Interviewer: The target is a bacterial Mut7-C RNAse domain-containing protein: MNVKLQNNFKSSSAEDLKFITDASLVRLAKWMRLLGYDTSVFSKEAGREMLRQADAEGRIVLTRRRDMVQRQFSGTLFLITDVIVSKQLKAVIDKFSLKINRQNMFWICLECNQKLHHVKKDEVRDLVPPYVFENCDKYNQCPRCGKIYWMGTHPRNALSFMEQHIPSHLP

The starting design is a 63-residue minibinder: MSDEELVEFAREIFGEEVEDDAVLFESDDEAIIMAFSEGGVYMLTIPKKEFEELLEAFRKARQ

Structure prediction before any mutation:
């Protein structure tokens, strides 16, 4: 059987990479942040200024603009051709050997790209859905925007759905 | 699976507060479903066989 070819999942490699997207890829950027990758969004018109920022900050450029490929740029640029976010994300993961690793998730604010901090469960009782509070003990919060993050991974939701087979008609 | 079906599937699993943004990532032996919500992010990781069974049940319920 083949030797494991998963060396591309080295945590140090994944943790070191930083990205910048143009404004057409905001959804992709949010998913990248969820996976633990520092991903800024260039809000101005993509072009030379975006590439200068990428070079200054050591960021890989992700763009849908084909004309950006032809520009002079000393760093790494990857053209995103898919329109479906799942396929965009898969393409970036495959291209850069990124990891889907629970330990890296929920450490970067999806809105602000800021590092998140742990927050006590008691402090979020009335700030998250009751189902979440009953099934999740760990919460992270953005110190800039205050958004609270949690991961809903409870298999019971899936089992309850399968057992019923009929969608609830409420309300 | 279309993006529309994926979002509807995510809503059946996670609830109605799921936004119109969800992703499905499949590896060799598991599936990961993630969906944004106003109050947070939902994620379900399950073995691929269980994912296929769950998806089949979802599709049958919508017939």
């Amino acid at each position: 059987m083949n030797v494991k070819l998963q060396n591309n999942f080295k945590s140090s490699s994944a943790e070191d990479l930083k990205f910048i997207t143009d404004a057409s890829l905001v959804r992709l950027a949010k998913w990248m942040r969820l996976l633990g990758y520092d991903t800024s969004v260039f809000s101005k018109e993509a072009g030379r200024e975006m590439l200068r920022q990428a070079d200054a900050e050591g960021r890989i450029v992700l763009t849908r603009r084909r004309d950006m490929v032809q520009r002079q740029f000393s760093g790494t640029l990857f053209l995103i051709t898919d329109v479906i976010v799942s396929k965009q994300l898969k393409a970036v993961i495959d291209k850069f050997s990124l990891k889907i690793n629970r330990q890296n998730m929920f450490w970067i604010c999806l809105e602000c790209n800021q590092k998140l901090h742990h927050v006590k469960k008691d402090e979020v009782r009335d700030l998250v859905p009751p189902y979440v509070f009953e099934n999740c003990d760990k919460y992270n919060q953005c110190p800039r925007c205050g958004k609270i993050y949690w991961m809903g991974t409870h298999p019971r939701n899936a089992l309850s759905f399968m057992e019923q087979h009929i969608p609830s008609h409420l309300p | 699976m279309s993006d529309e079906e994926l979002v509807e599937f995510a809503r059946e699993i996670f609830g109605e507060e799921v936004e119109d943004d969800a992703v499905l990532f499949e590896s060799d032996d598991e599936a990961i479903i993630m969906a944004f919500s106003e109050g947070g992010v939902y994620m379900l990781t399950i073995p691929k066989k269980e994912f296929e069974e769950l998806l089949e049940a979802f599709r049958k319920a919508r017939q």

Designer: Nothing here is measured; the structures and all effects on binding are computed predictions.

Interviewer: The first candidate changes binder Gly40 to Phe, in strand 3, where the glycine only grazes target Trp150. Is it a stronger binder than the starting design?

Designer: No, it is predicted to be equivalent, so Gly40 stays. The ring lies against target Val132, Trp150, Met151 and Gly152, while binder Met34 loses target Leu34. The added contact brings no evident benefit.

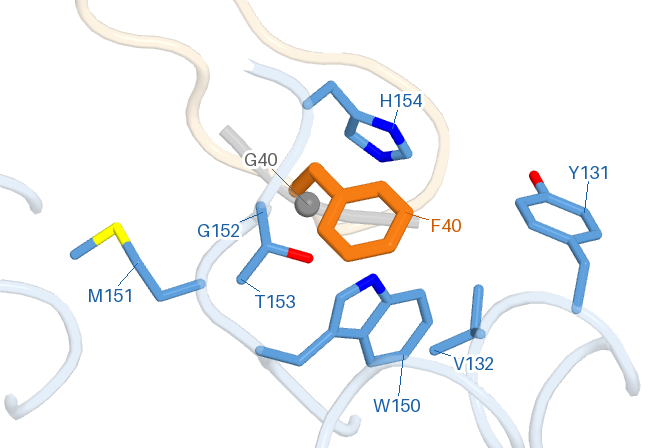
Gly40 to Phe near target Val132, Trp150 and Met151, with the old binder overlaid on the new pose, the old residue gray, the new orange and target residues blue. Throughout, dashed lines are the polar contacts of just the one model drawn; a bond that most other predictions lack is treated as absent in the text.

Interviewer: Binder Val41, in strand 3, rests on target Leu34 and Phe106. Does Val41 to Leu strengthen or weaken the complex?

Designer: It strengthens the modelled complex greatly, and this candidate becomes the incumbent. Leucine keeps both partners and adds target Trp31 and Met105, probably filling this hydrophobic patch better. The pose also shifts, and a new salt bridge from binder Asp3 to target Arg27 may contribute.

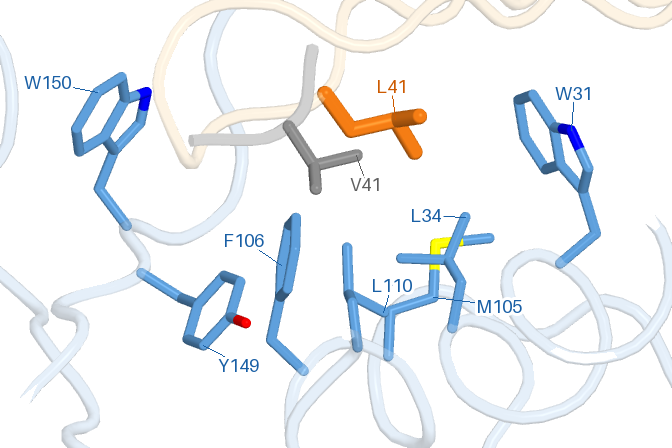
Val41 to Leu among target Trp31, Leu34, Met105 and Phe106.

Interviewer: Binder Ala61, in helix 2, has no lasting contact with the target. Would Ala61 to Glu bind less well than the incumbent?

Designer: Yes, far less well in the prediction. The glutamate only brushes target His165, which doesn't explain so large a loss.

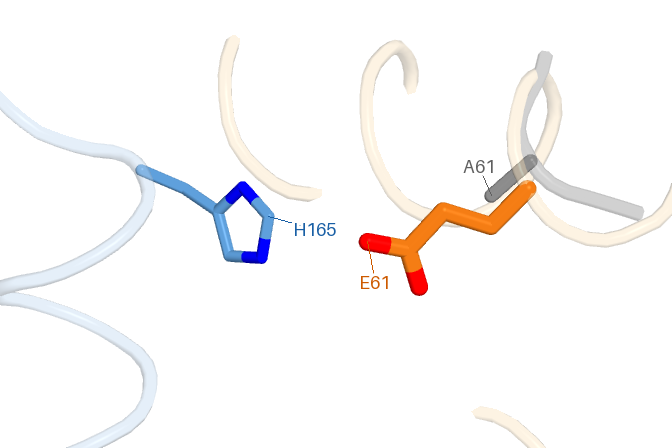
Ala61 to Glu beside target His165.

Interviewer: Binder Val23, in strand 1, sits against target Trp31 and Ser86. Would Val23 to Ile outcompete the incumbent?

Designer: No, it is expected to lose by a wide margin. Isoleucine keeps those partners, but the pose moves, and backbone hydrogen bonds from binder Phe14 to target Asn157 and binder Leu24 to target Ser86 disappear. The extra bulk may push the binder out of place.

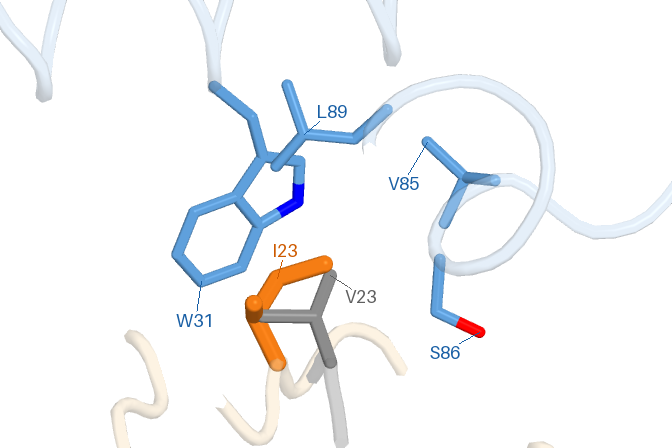
Val23 to Ile near target Trp31, Val85 and Ser86.

Interviewer: Binder Phe14, in helix 1, touches target Pro155 and Ala158, and its backbone bonds to Asn157. Is Phe14 to Tyr likely to hurt the interaction?

Designer: Yes, the predicted harm is large. The pose shifts, the tyrosine holds no stable contact, and binder Leu41 loses target Met105. Perhaps the added hydroxyl cannot be accommodated where the plain ring sits.

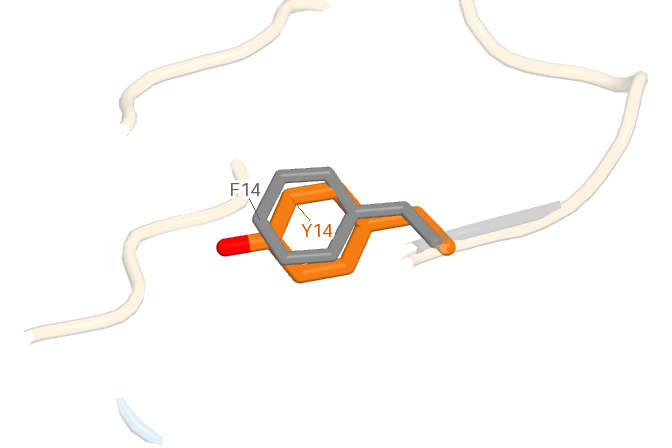
Phe14 to Tyr, with the old binder overlaid on the new pose and no target residue close enough to draw.

Interviewer: Binder Asp21, in strand 1, forms a salt bridge with target Arg27 and lies against Trp31, hydrogen-bonding to it. Does Asp21 to Ala make a stronger binder?

Designer: Yes, it is predicted to be stronger and becomes the incumbent, with Leu41 retained. Alanine hardly reaches target Trp31 and Val85, but binder Asp3 gains contacts with target Arg27 and Val85. Binder Asp20 now makes the contacts Asp21 had, which suggests that the strand settles differently and preserves the charge pairing.

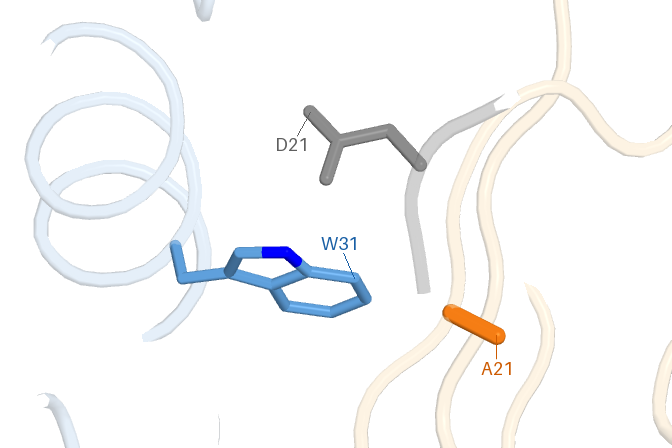
Asp21 to Ala beside target Trp31, with the old binder overlaid on the new pose.

Interviewer: Binder Phe36, in strand 2, meets target Trp31, Leu34 and Leu110. Does Phe36 to Leu strengthen or weaken the complex?

Designer: Neither, by the prediction, so Phe36 stays. Leucine touches target Trp31, Phe106 and Leu110, so a nonpolar side chain without a ring seems sufficient.

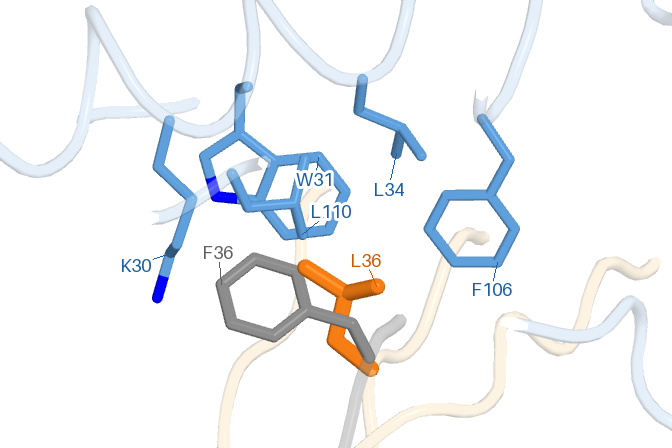
Phe36 to Leu among target Trp31, Leu34, Phe106 and Leu110.

Interviewer: Binder Ile13, in helix 1, leans on target Ala158 and Phe161. Would Ile13 to Leu bind less well?

Designer: No, it is expected to bind about as well, and the incumbent stands. Leucine loses target Phe161 but keeps Ala158 and adds a backbone hydrogen bond with it, possibly an even trade.

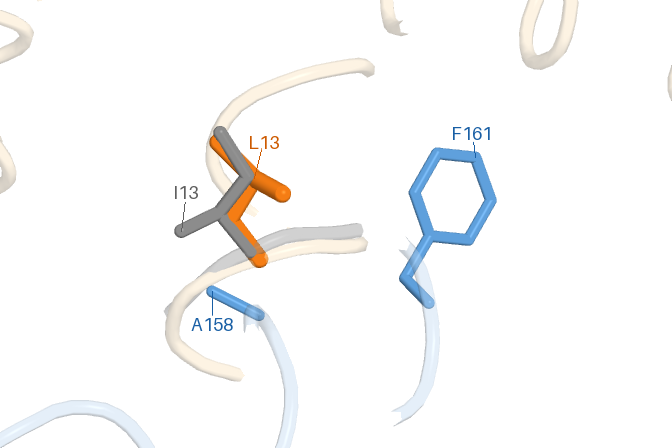
Ile13 to Leu beside target Ala158 and Phe161.

Interviewer: Binder Leu24, in strand 1, nestles among target Leu89, Lys90, Ile93 and Ile100. Would Leu24 to Tyr outcompete the incumbent?

Designer: Plausibly not; they are modelled as evenly matched, and Leu24 stays. Tyrosine gives up target Leu89 but hydrogen-bonds to Asp94, which may compensate.

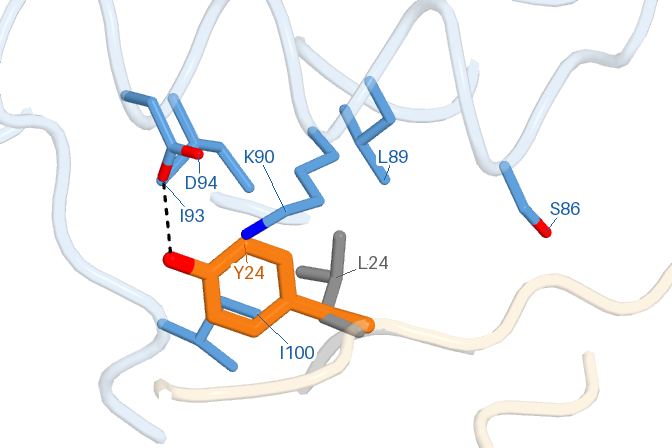
Leu24 to Tyr near target Lys90, Ile93, Asp94 and Ile100.

Interviewer: Binder Asp20, in strand 1, pairs with target Arg27 and both touches and hydrogen-bonds to Trp31. Is Asp20 to Gly likely to hurt?

Designer: Yes, predicted binding weakens. Glycine keeps only a faint touch on target Trp31. Binder Glu16 gains a hydrogen bond to target Tyr131, but that apparently cannot make up for the aspartate's lost polar contacts.

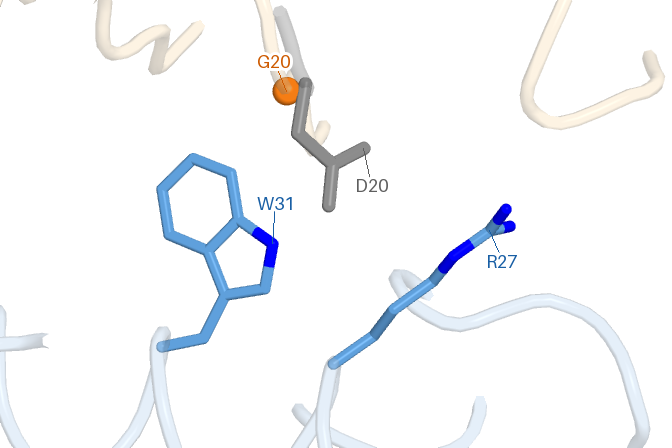
Asp20 to Gly beside target Arg27 and Trp31.

Interviewer: Back at binder Ile13, against target Ala158 and Phe161, does Ile13 to Thr give a stronger binder?

Designer: No, computed binding is equivalent, and Ile13 stays. The smaller, more polar threonine merely skims target Pro155, Asn157 and Ala158, suggesting that close packing here contributes little.

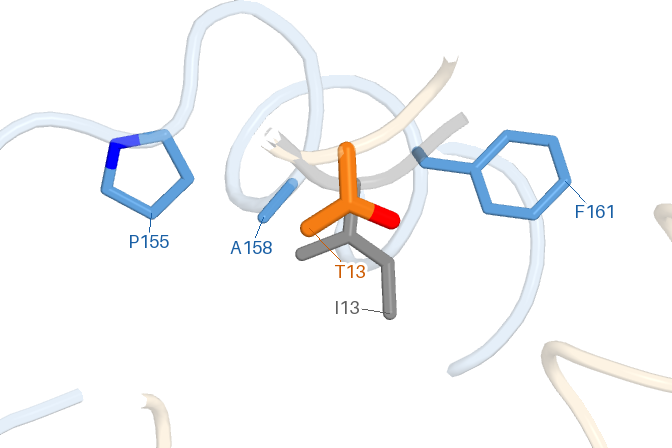
Ile13 to Thr near target Pro155, Ala158 and Phe161.

Interviewer: Binder Glu12, in helix 1, lies against target Phe161. Does Glu12 to Asp strengthen or weaken the complex?

Designer: It is predicted to do neither, so the replacement is left out. Aspartate keeps the charge and still reaches target Phe161, which probably makes the shortening harmless.

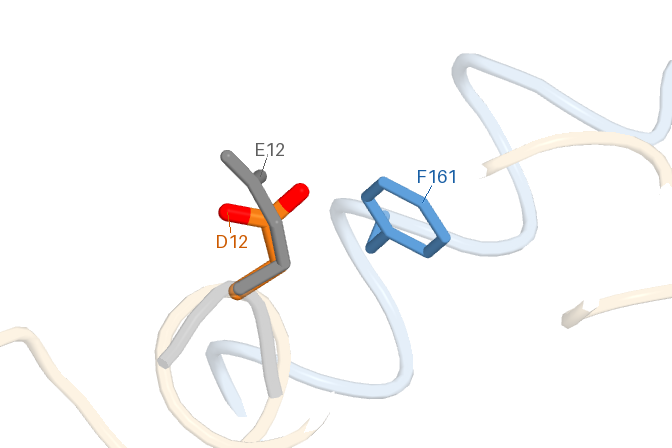
Glu12 to Asp beside target Phe161.

Interviewer: Binder Ala22, in strand 1, touches target Trp31. Would Ala22 to Phe bind less well than the incumbent?

Designer: Yes, much less well, as modelled. The ring reaches target Trp31, Ser86 and Leu89, but binder Leu24 loses target Leu89, and binder Glu38 loses its backbone hydrogen bond to target Lys147. The large ring probably crowds its neighbours and disturbs the fit farther away.

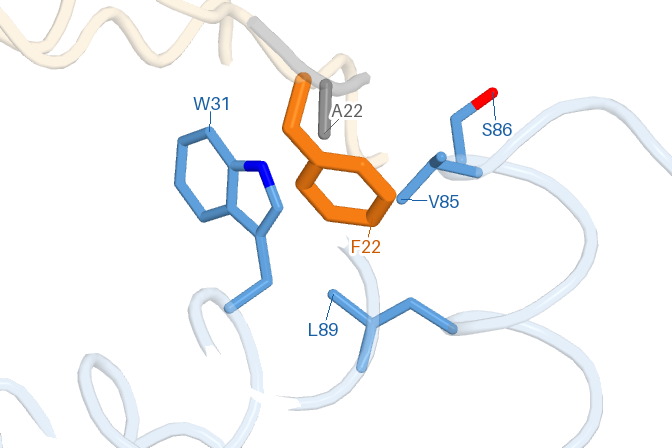
Ala22 to Phe among target Trp31, Ser86 and Leu89.

Interviewer: Binder Asp20 to Ile replaces the partner of target Arg27 and Trp31. Would that candidate outcompete the incumbent?

Designer: No, it is expected to lose. Isoleucine rests on target Trp31 but offers neither the salt bridge nor the hydrogen bond, and binder Phe36 loses that tryptophan. Nonpolar contact seems a poor substitute.

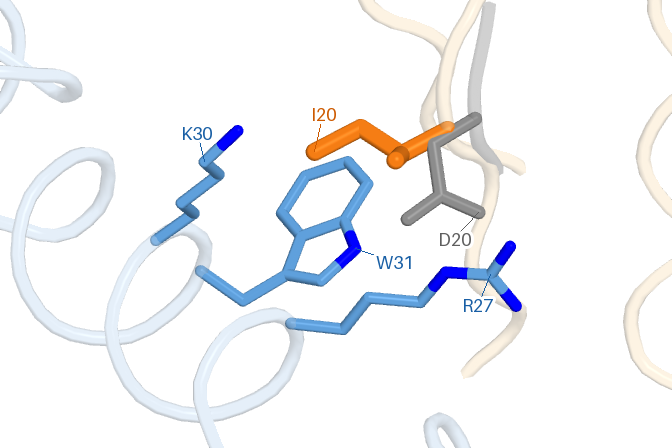
Asp20 to Ile near target Arg27, Lys30 and Trp31.

Interviewer: Binder Leu24 contacts target Leu89, Lys90, Ile93 and Ile100. Could you say whether Leu24 to Phe is likely to hurt?

Designer: Yes, it hurts in the prediction. The ring trades target Lys90 for Leu35, and binder Met43 loses target Met105. A ring may fit less well than leucine here, with tyrosine recovering the difference through its hydrogen bond.

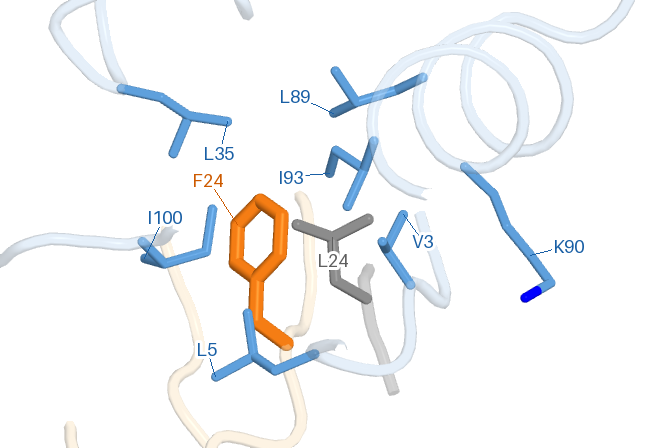
Leu24 to Phe among target Leu35, Leu89, Ile93 and Ile100.

Interviewer: What about binder Asp20 to Leu, where the aspartate bonds to target Arg27 and Trp31? Is that a stronger binder?

Designer: No, it is predicted to be weaker. Leucine lies along target Arg27, Lys30 and Trp31, but touching the arginine is probably worth less than pairing with its charge.

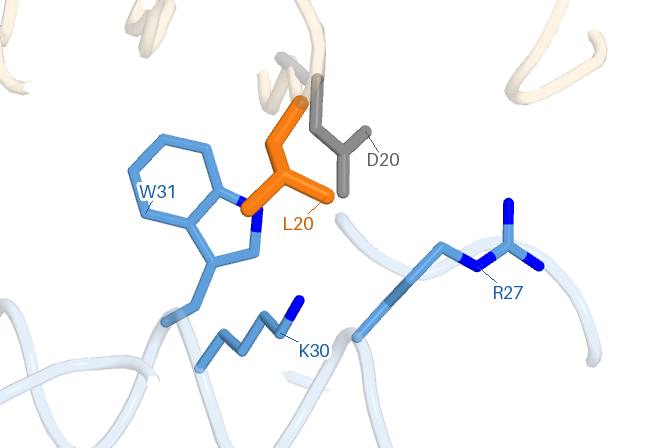
Asp20 to Leu beside target Arg27, Lys30 and Trp31.

Interviewer: Binder Asp20 to Ser puts a small polar residue by those same partners, target Arg27 and Trp31. Does it strengthen or weaken the complex?

Designer: It weakens the modelled complex sharply. Serine scarcely meets target Trp31 and makes no salt bridge, so polarity alone seems insufficient. The contacts don't settle why it fares worse than the other replacements here.

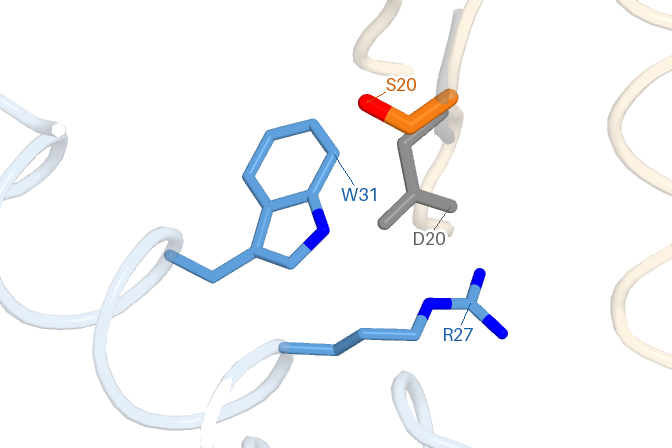
Asp20 to Ser beside target Arg27 and Trp31.

Interviewer: At binder Ala22, resting on target Trp31, would Ala22 to Val bind less well?

Designer: No, about as well by the prediction, and Ala22 stays. Valine adds target Ser86, while binder Leu24 loses target Ile93 and Ile100. There seems to be room for modest growth, though not for phenylalanine.

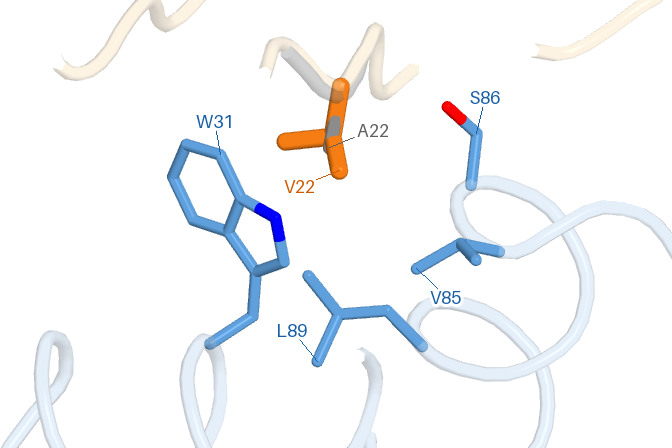
Ala22 to Val near target Trp31, Ser86 and Leu89.

Interviewer: Which design is best overall?

Designer: The one carrying Val41 to Leu and Asp21 to Ala. It is predicted to bind far better than the start, with a confidently modelled interface: MSDEELVEFAREIFGEEVEDAAVLFESDDEAIIMAFSEGGLYMLTIPKKEFEELLEAFRKARQ

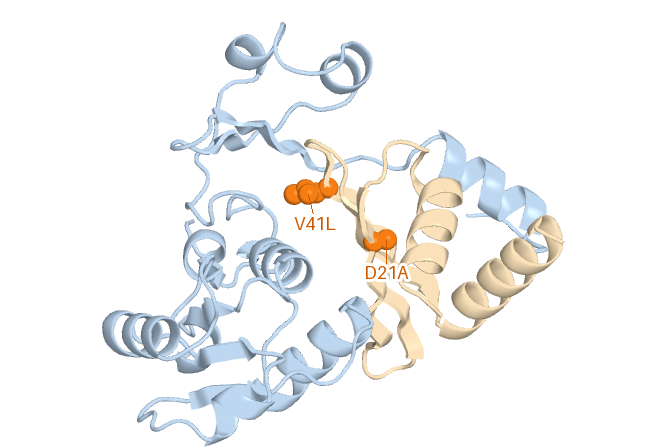
The whole final complex, with the target pale blue, the binder pale orange and the side chains from Val41 to Leu and Asp21 to Ala as orange spheres.

Interviewer: What does this target want from a binder?

Designer: The predictions favor well-fitted hydrophobic side chains beside a well-placed negative charge. That means leucine at binder position 41 against target Leu34 and Phe106, on a strand whose backbone bonds to target Trp150 and Gly152. It also means aspartate at binder position 20 for target Arg27 and Trp31, with alanine next to it at 21.

Elsewhere on the binder, they favor alanine or valine at 22, leucine or tyrosine at 24, phenylalanine or leucine at 36, and phenylalanine at 14. Positions 12 and 13 tolerate the replacements tried, as does 40.

They argue against removing the charge at binder position 20, and against phenylalanine at 22 or 24. Tyrosine at 14, isoleucine at 23 and glutamate at 61, each tried with Asp21 still present, are also strongly disfavored. A larger side chain often touches more of this target without improving predicted binding.